An antibody Fv against a Dps-family protein

The starting design is an antibody Fv that sits across helices and an adjoining loop of a DNA-binding ferritin-like protein (Dps family) from Bacilli. No experimental measurements are involved here; structures and binding effects alike are computational predictions.

Target: MENKRSLLDCMLGLEEKKVWKAMEARAKELPESYYEDYKALQKYLWISGTGEWEQSKLIFNGLLDLLEELAAEGRQLTDVTGPDVAAFCDELAENKDWRDKYRQKLNKSVKLEEI

Starting design: VH: DVQLQESGPSLVKPSQTLSLTCSVTGDSVDDDFWSWIRKFPGNRLEYMGYVFFLGVAAYNPSLKSRISITRDTSKNQYYLDLNSVTTEDTATYYCANIDDDYWGQGTLVTVSA VL: DIVLTQSPATLSVTPGNSVSLSCRASQSVGNYLHWYQQKSHESPRLLIKYATERVSGIPSRFSGSGSGTDFTLSINSVETEDFGMYFCQQAKSAISTFGGGTKLEIK

The predicted pose of the binder on its target:
């Protein structure tokens, strides 16, 4: 019994396509380097993911939240993830509380830089 | 405004590959869902599939072993390749962004010896 | 696989009369059901979206009803320009499907 499918096979009908288009419009409002980061992360998660649409929606919206905060603070994605961005993405896919975890990591980085 | 235009041969021999081009203006093929749909002589419509971001495509299961939908973002075009055609593939082929109700004019392709 | 069954296959009608076209889905599509008209030598034209929402510019004699699995397109007082093919389309699936169509022709 095969039950693994790509995210494309997760039945992106009209409602899902509307949500996808809204996330893309939101991403296009980011400064260029942050938009490029989003597309790279999105590509990695899409290709490596076997999850359902609802999980993917949460992850992509969470990435947009993070990148918007980083852009507002003038910080780079690697300031939070370190050099292994793929490991960061793998953790996102496994942990629904990742946003709170990485918000705390971001806050610690700012304090260290201030000192 | 978004406009779509099909181009390609009007006659293809059995066992060959049917190849069509859709030229898009007014939107980027990188940013949306771009479809191929065909209408058979008996007026039956069949949704063939779409391509979207990263060139990732979804195909009608009835065509899955024979169909390829690809794109070239530098030309703002997307393509249909249908392999091993038979006379049953004779149809008018449309490119479309069906979700936003944008359709090409359609192109009749006849498969005949 | 969501199969859409349209009936009847052909409707012969005298202009001025009203008709109803049926579309039945093999499983629920909620309200993700659209109706198209296609006249000879033209591309399909969206009439009704989301089962009941008439598209801007479509005459008020067209209306849609239903949800889930049973849908109806109604044409009150058919006019000569209404003759042609009518298709339902489900947009719930990634690979959309169309009904087999109903040909509306002059009696």
């Amino acid at each position: 019994m095969e039950n693994k499918r790509s995210l494309l096979d997760c039945m992106l009908g009209l409602e899902e396509k509307k949500v996808w288009k809204a996330m893309e419009a939101r991403a296009k409002e980011l400064p260029e380097s942050y938009y490029e980061d989003y597309k790279a992360l999105q590509k990695y998660l899409w290709i490596s993911g076997t999850g359902e649409w609802e999980q993917s929606k949460l992850i992509f919206n969470g990435l947009l939240d993070l990148l918007e905060e980083l852009a507002a603070e003038g910080r780079q994605l690697t300031d939070v993830t370190g050099p292994d961005v793929a490991a960061f993405c793998d953790e996102l896919a496994e942990n629904k509380d990742w946003r709170d975890k990485y918000r705390q990591k971001l806050n610690k980085s700012v304090k260290l830089e201030e000192i | 405004d978004v406009q779509l235009q099909e181009s390609g041969p009007s006659l293809v021999k059995p066992s060959q590959t049917l190849s069509l081009t859709c030229s898009v203006t007014g939107d980027s093929v990188d940013d949306d869902f771009w479809s191929w749909i065909r209408k058979f002589p008996g007026n039956r419509l069949e949704y063939m599939g779409y391509v979207f971001f990263l060139g990732v495509a979804a195909y009608n299961p009835s065509l899955k072993s024979r169909i390829s939908i690809t794109r070239d973002t530098s030309k703002n075009q997307y393509y249909l390749d249908l392999n091993s055609v038979t006379t049953e593939d004779t149809a008018t082929y449309y490119c479309a962004n069906i979700d936003d109700d944008y359709w090409g004019q359609g192109t009749l392709v006849t498969v005949s010896a | 696989d969501i199969v859409l069954t349209q009936s009847p296959a052909t409707l012969s009608v005298t202009p001025g009369n009203s008709v109803s076209l049926s579309c039945r889905a093999s499983q629920s599509v909620g309200n993700y059901l659209h109706w198209y008209q296609q006249k000879s030598h033209e591309s399909p034209r969206l009439l009704i979206k989301y089962a009941t929402e008439r598209v801007s510019g479509i005459p008020s004699r067209f209306s849609g009803s239903g949800s889930g699995t049973d849908f109806t397109l109604s044409i009150n007082s058919v006019e000569t320009e209404d003759f042609g093919m009518y298709f339902c389309q489900q947009a719930k699936s990634a690979i959309s499907t169309f009904g087999g169509g109903t040909k509306l022709e002059i009696k």

Binder residues are marked HC (heavy chain) or LC (light chain) and numbered sequentially along each chain; unmarked residues belong to the target. The HC loops lay aromatic side chains against Leu12, Trp20 and Trp46, and pair aspartates with Lys17, Lys21 and Lys28. The LC covers the stretch from Met11 to Lys18, where LC Ala91 makes a backbone hydrogen bond with Leu14. Each round is built on, and compared with, the current lead.

Round 1 is HC F33L, in CDR-H1, where the phenylalanine rests against Leu12, Lys17, Trp20 and Lys21. The predicted outcome is a loss of affinity. The variant finds no reliable pose, so its contacts cannot be read, but leucine probably cannot cover the surface that the flat ring spans.

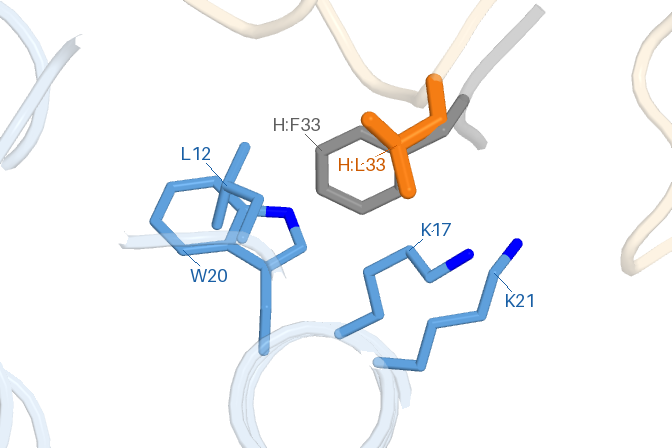
HC F33L beside Leu12, Lys17, Trp20 and Lys21, with the old side chain gray, the new one orange and target residues blue. Throughout, dashed lines are the polar contacts of just the one model drawn; the discussion ignores those that don't recur across predictions.

Round 2 modifies the binder through HC D32E, lengthening the CDR-H1 aspartate that forms a salt bridge with Lys21. Computed affinity falls, and the placement becomes uncertain. Since the charge is unchanged, the extra methylene presumably suits the local geometry less well.

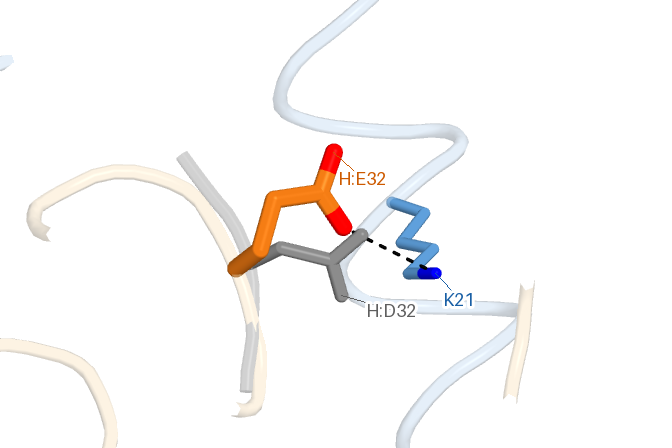
HC D32E near Lys21.

Round 3 brings LC A94W to CDR-L3, where the alanine lies against Met11 and Leu12. This lowers predicted affinity, with no dependable docking. An indole may simply be too large so close to the target's loop.

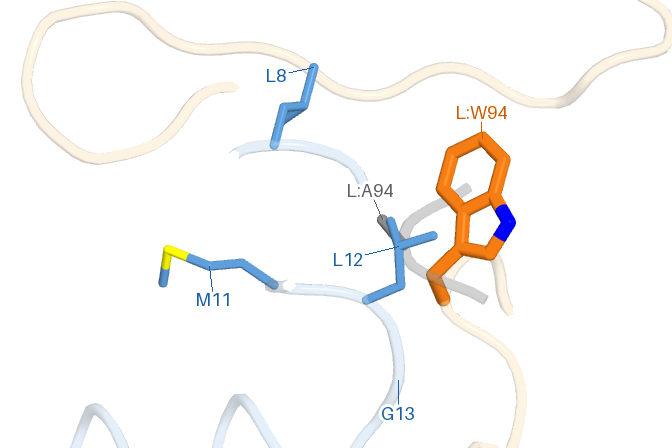
LC A94W with Leu8, Met11, Leu12 and Gly13.

Round 4 combines HC F52M+A57P with LC A94T. HC Phe52, in CDR-H2, touches Leu12, Trp20 and Trp46; nearby HC Ala57 has no steady contact, and LC Ala94 meets Met11 and Leu12. Modelled engagement likely fades, and the pose is unresolved. The lost ring, the proline's backbone constraint or the bulkier threonine could each be responsible.

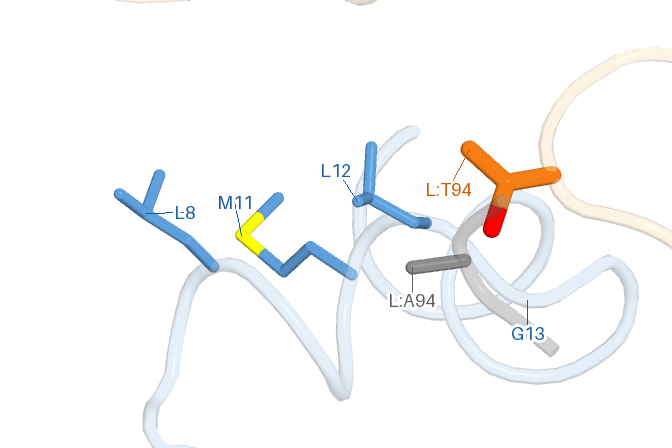
LC A94T with Leu8, Met11, Leu12 and Gly13.

Round 5 is HC D31M+F53V+V56M. In CDR-H1, HC Asp31 pairs with Lys28; in CDR-H2, HC Phe53 contacts Trp20, Gln42, Lys43 and Trp46, and HC Val56 touches Leu8. The predicted interface is far more stable, and this becomes the current lead.

HC Met31 trades the salt bridge for packing against Trp20, Glu24 and Lys39. HC Val53 keeps Trp20 and Lys43, while HC Met56 reaches Trp46 as well as Leu8. Elsewhere, HC Asp30 gains a salt bridge with Lys43, and HC Asp99 picks up packing on Lys21 as HC Phe33 loses it. Flexible methionines and a smaller neighbour may fit better around the tryptophans, though no swap can be credited alone.

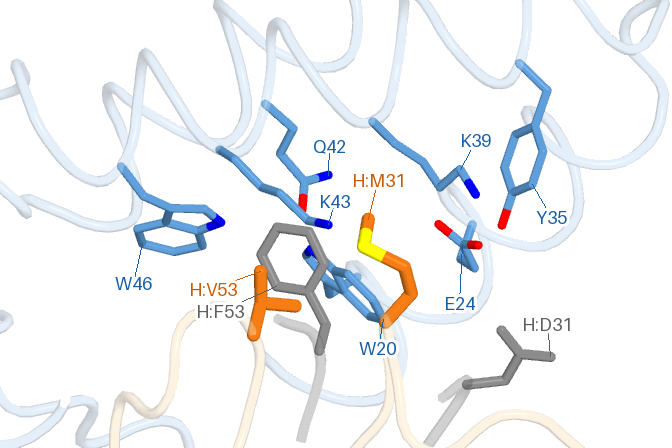
HC D31M+F53V among Trp20, Glu24, Tyr35, Lys39, Gln42, Lys43 and Trp46.

Round 6 is LC Y50D, in CDR-L2, where the current lead's tyrosine leans on Leu14 and Lys18. Carrying it, the Fv is predicted to be a stronger binder, and the swap is kept. The aspartate forms a salt bridge with Lys18, which plausibly repays the lost packing. HC Met31 also gains a backbone hydrogen bond to Trp20, while HC Phe52 loses Trp46.

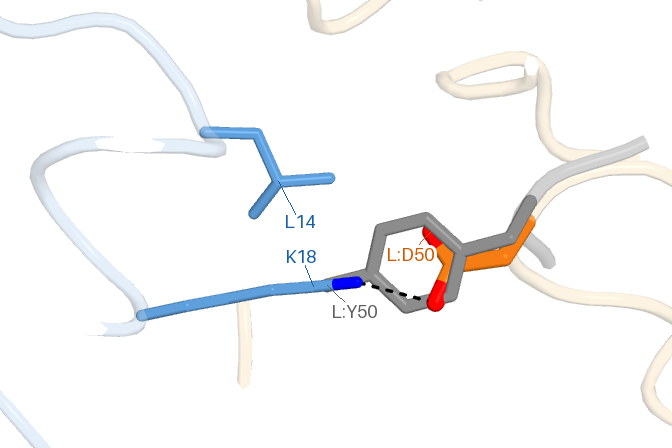
LC Y50D with Leu14 and Lys18.

Round 7 joins HC I98V to LC Y32N+T52S. Only LC Tyr32, in CDR-L1, steadily touches the target, at Leu14 and Glu15; HC Ile98 is in CDR-H3 and LC Thr52 in CDR-L2. The prediction is a large loss of affinity. With no trustworthy pose, the contacts cannot say which swap is responsible.

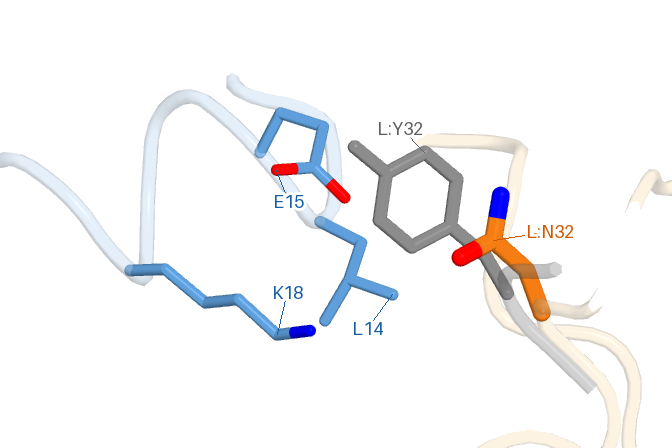
LC Y32N with Leu14, Glu15 and Lys18.

Round 8 changes the binder through HC F52L, replacing a ring that now rests on Cys10, Leu12 and Trp20. Computed affinity falls sharply, and the Fv has no settled position. Leucine is also hydrophobic, so the ring's size and flat shape appear to matter, consistent with the methionine variant in round 4.

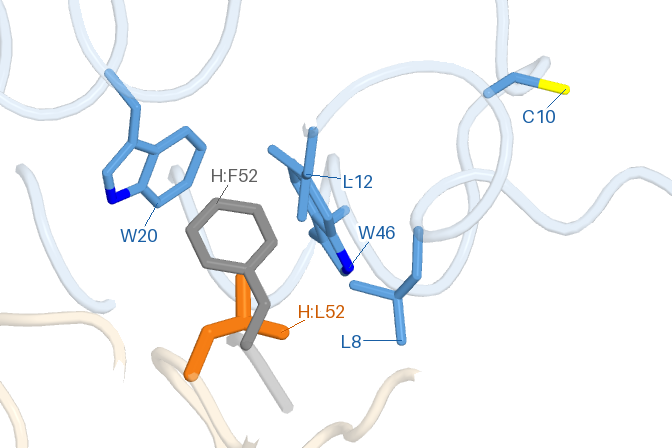
HC F52L among Leu8, Cys10, Leu12, Trp20 and Trp46.

Round 9 pairs HC V29I with LC Y32N+T52S. HC Val29, in CDR-H1, and LC Thr52 make no steady contact, while LC Tyr32 covers Leu14 and Glu15. Predicted affinity stays about the same, and the current lead stands. LC Asn32 retains Leu14 but loses Glu15, and the other new residues stay off the target. The LC pair is tolerated here, casting suspicion on HC I98V in round 7, perhaps through loop support, although HC V29I could be compensating.

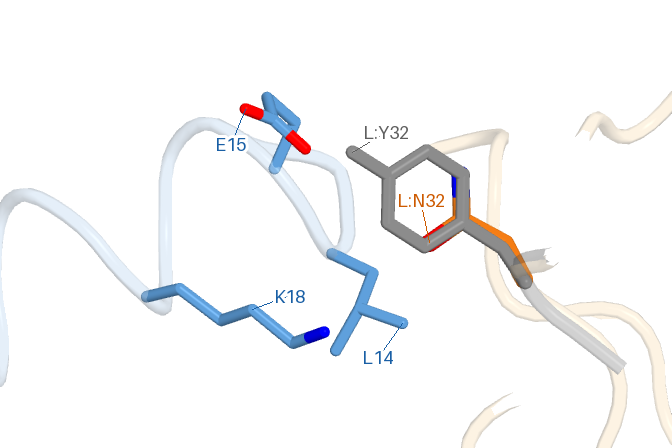
LC Y32N beside Leu14, Glu15 and Lys18.

Round 10 is HC G55T, at a CDR-H2 glycine that only grazes Glu2 and Lys4. Modelled engagement fades markedly. The threonine finds no steady partner, and the pose shifts: HC Met31 exchanges Glu24 for Gln42 and Trp46, HC Val53 moves from Trp20 to Trp46, and HC Phe33 loses Leu12. Glycine probably allows a backbone turn that a branched residue resists.

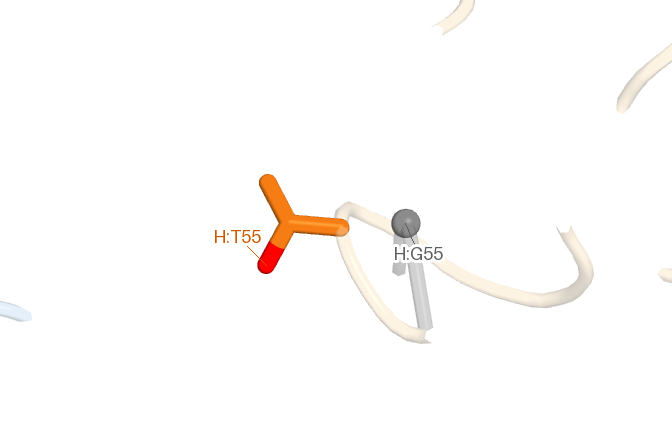
HC G55T, with the old binder laid onto the new pose and no target residue near enough to draw.

Round 11 combines HC L54V+D99L with LC Y32N. HC Leu54, in CDR-H2, contacts Lys43, Trp46 and Ile47. HC Asp99, in CDR-H3, lies along Lys17 and Lys21 and forms a salt bridge with Lys17, while LC Tyr32 meets Leu14 and Glu15. The predicted interface is more stable, and all three swaps carry forward.

HC Leu99 gives up the bridge but packs against Leu14 and both lysines, whose long hydrocarbon stems can suit a nonpolar partner. HC Val54 keeps Lys43 and Ile47, and LC Asn32 keeps Leu14 and Glu15. Trp46 passes to HC Phe52 and HC Val53, the latter releasing Lys43, while HC Met31 gains Gln42 and loses its hydrogen bond to Trp20. Better nonpolar packing is a reasonable explanation, but the contributions are not separated.

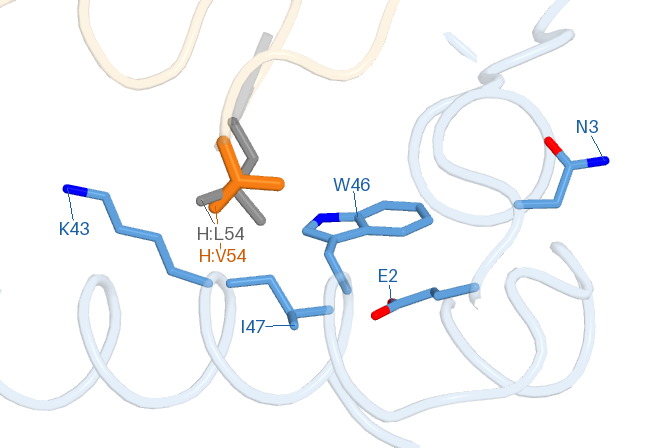
HC L54V with Glu2, Asn3, Lys43, Trp46 and Ile47.

Round 12 is HC D27N+A57G with LC S93Y. HC Asp27, in CDR-H1, just brushes Lys28, as LC Ser93, in CDR-L3, does Gly13; HC Ala57 now makes a backbone hydrogen bond with Cys10. The variant is predicted to be a much weaker binder.

HC Gly57 loses that bond and hardly reaches Cys10, HC Asn27 leaves the target, and LC Tyr93 still only skims Gly13. HC Val53 loses Trp20 and HC Val54 loses Lys43 and Ile47, though HC Met31 gains Lys43 and its Trp20 hydrogen bond. Glycine may loosen CDR-H2, but the other swaps could contribute.

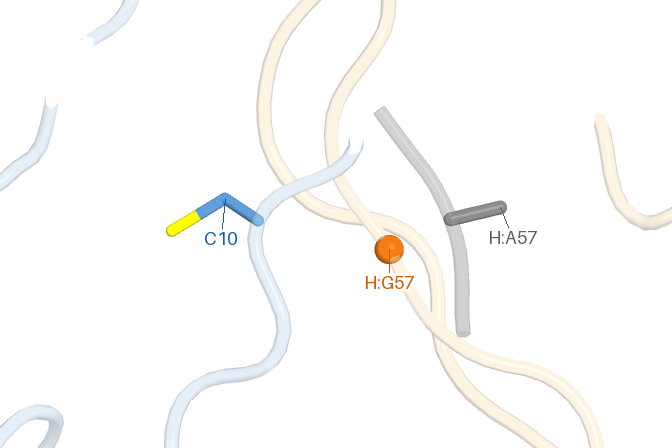
HC A57G near Cys10, with the old binder laid onto the new pose.

Round 13 tries HC D32E in the current lead, where the aspartate both packs against Lys21 and pairs with its charge. The predicted outcome is a large loss of affinity. Glutamate keeps the salt bridge but loses the packing. HC Met31 regains its Trp20 hydrogen bond but loses Gln42, HC Phe52 loses Trp46, and LC Asn32 loses Glu15. As in round 2, length seems important: the longer side chain may unsettle its neighbours.

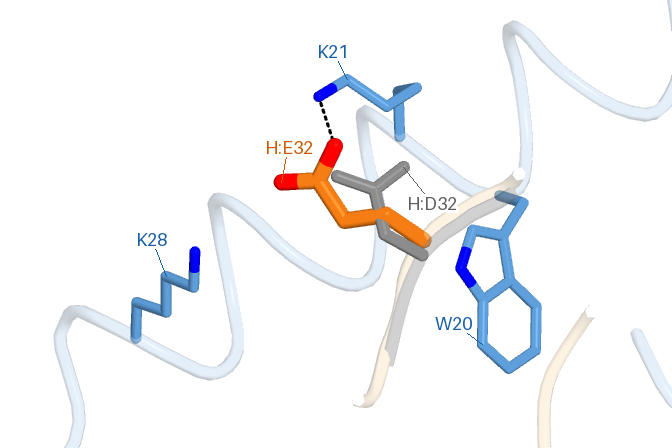
HC D32E with Trp20, Lys21 and Lys28.

Round 14 alters the binder through HC F33Y+V54R and LC K92Y. HC Phe33 sits on Leu12, Lys17 and Trp20, HC Val54 on Lys43 and Ile47, and LC Lys92, in CDR-L3, lightly touches Gly13 and Leu14. Computed affinity drops steeply, leaving no credible pose. Arginine near Lys43 could be repelled, or the added hydroxyl on the HC ring crowded, but neither is isolated.

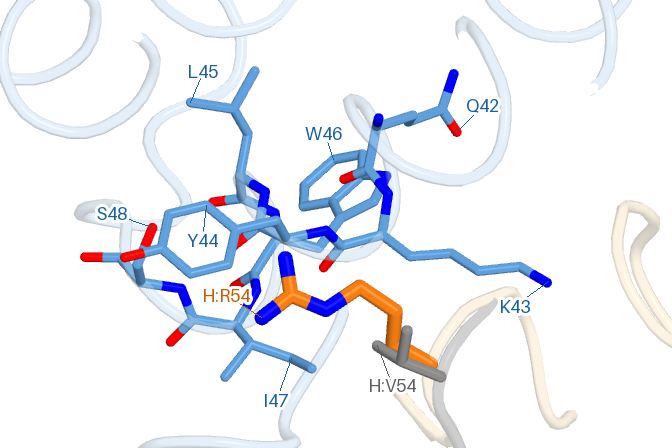
HC V54R beside the target segment from Gln42 to Ser48, with the variant laid onto the earlier pose.

Round 15 is HC D27T+V53K+L99R. HC Asp27 is at the edge of Lys28, HC Val53 contacts Trp20 and Trp46, and HC Leu99 covers Leu14, Lys17 and Lys21. This greatly lowers predicted affinity, and the docking is uncertain. Together the swaps remove an acid and put positive charges at nonpolar contacts on a lysine-rich face, so repulsion is a likely factor.

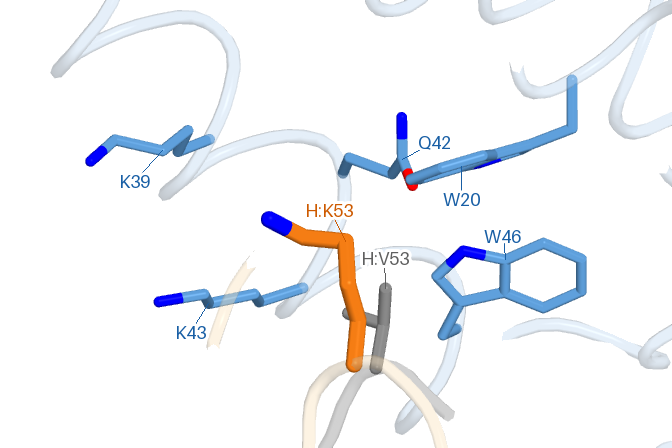
HC V53K among Trp20, Lys39, Gln42, Lys43 and Trp46, with the variant laid onto the earlier pose.

Round 16 joins HC D32E+F52M to LC S93D. HC Asp32 holds Lys21, HC Phe52 contacts Cys10, Trp20 and Trp46, and LC Ser93 grazes Gly13. Modelled engagement weakens severely, with no clear binding position. This fits the earlier losses on lengthening that aspartate or removing that ring, and says little about the LC swap.

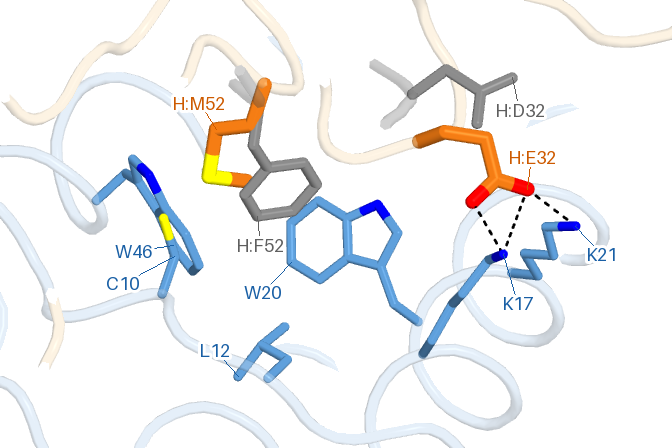
HC D32E+F52M with Cys10, Leu12, Lys17, Trp20, Lys21 and Trp46.

Round 17 combines HC F33L+A57V with LC D50N. HC Phe33 rests on Leu12, Lys17 and Trp20, HC Ala57 bonds to the Cys10 backbone, and LC Asp50 pairs with Lys18. The predicted interface is far less stable, and no firm pose emerges. HC F33L was unfavorable alone, and asparagine cannot form the salt bridge, so several losses may add up.

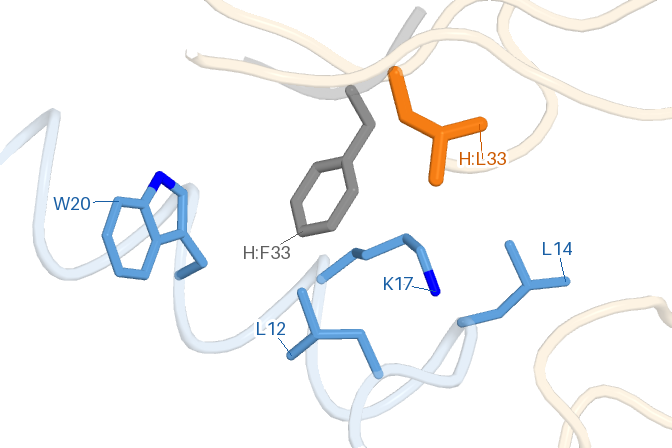
HC F33L with Leu12, Leu14, Lys17 and Trp20.

The best design overall comes from round 11 and carries HC D31M+F53V+L54V+V56M+D99L with LC Y32N+Y50D. It is predicted to bind far better than the start, with a confidently modelled interface.

Final design: VH: DVQLQESGPSLVKPSQTLSLTCSVTGDSVDMDFWSWIRKFPGNRLEYMGYVFVVGMAAYNPSLKSRISITRDTSKNQYYLDLNSVTTEDTATYYCANILDDYWGQGTLVTVSA VL: DIVLTQSPATLSVTPGNSVSLSCRASQSVGNNLHWYQQKSHESPRLLIKDATERVSGIPSRFSGSGSGTDFTLSINSVETEDFGMYFCQQAKSAISTFGGGTKLEIK

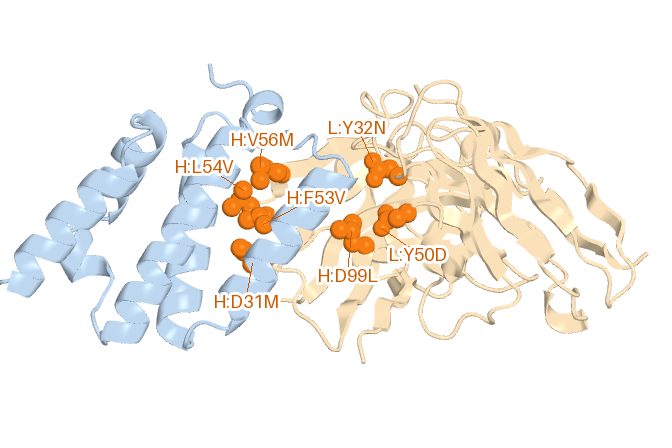
The whole final complex, with the target pale blue, the binder pale orange and side chains that differ from the start as orange spheres.

On this target, the predictions favor a well-fitted nonpolar centre. HC Phe33 and HC Phe52 supply rings around Trp20, and leucine replaces neither adequately. Around them, the preferred combinations place HC Met31 against Trp20, HC Met56 against Leu8 and Trp46, compact valines at HC positions 53 and 54, and HC Leu99 between Leu14 and the lysine stems, though these were selected only in groups.

They also favor short acids facing lysines: HC Asp30 at Lys43, HC Asp32 and HC Asp100 at Lys21, and LC Asp50 at Lys18. The target's loop is held through its backbone by HC Tyr50 and HC Ala57, with LC Ala91 bonding to Leu14 just beyond it and the small LC Ala94 against Met11 and Leu12. The predictions argue against lengthening HC Asp32, putting a bulky residue at LC Ala94 or giving HC Gly55 a branched side chain, and, on evidence from combined swaps only, against adding positive charge opposite this lysine-rich surface.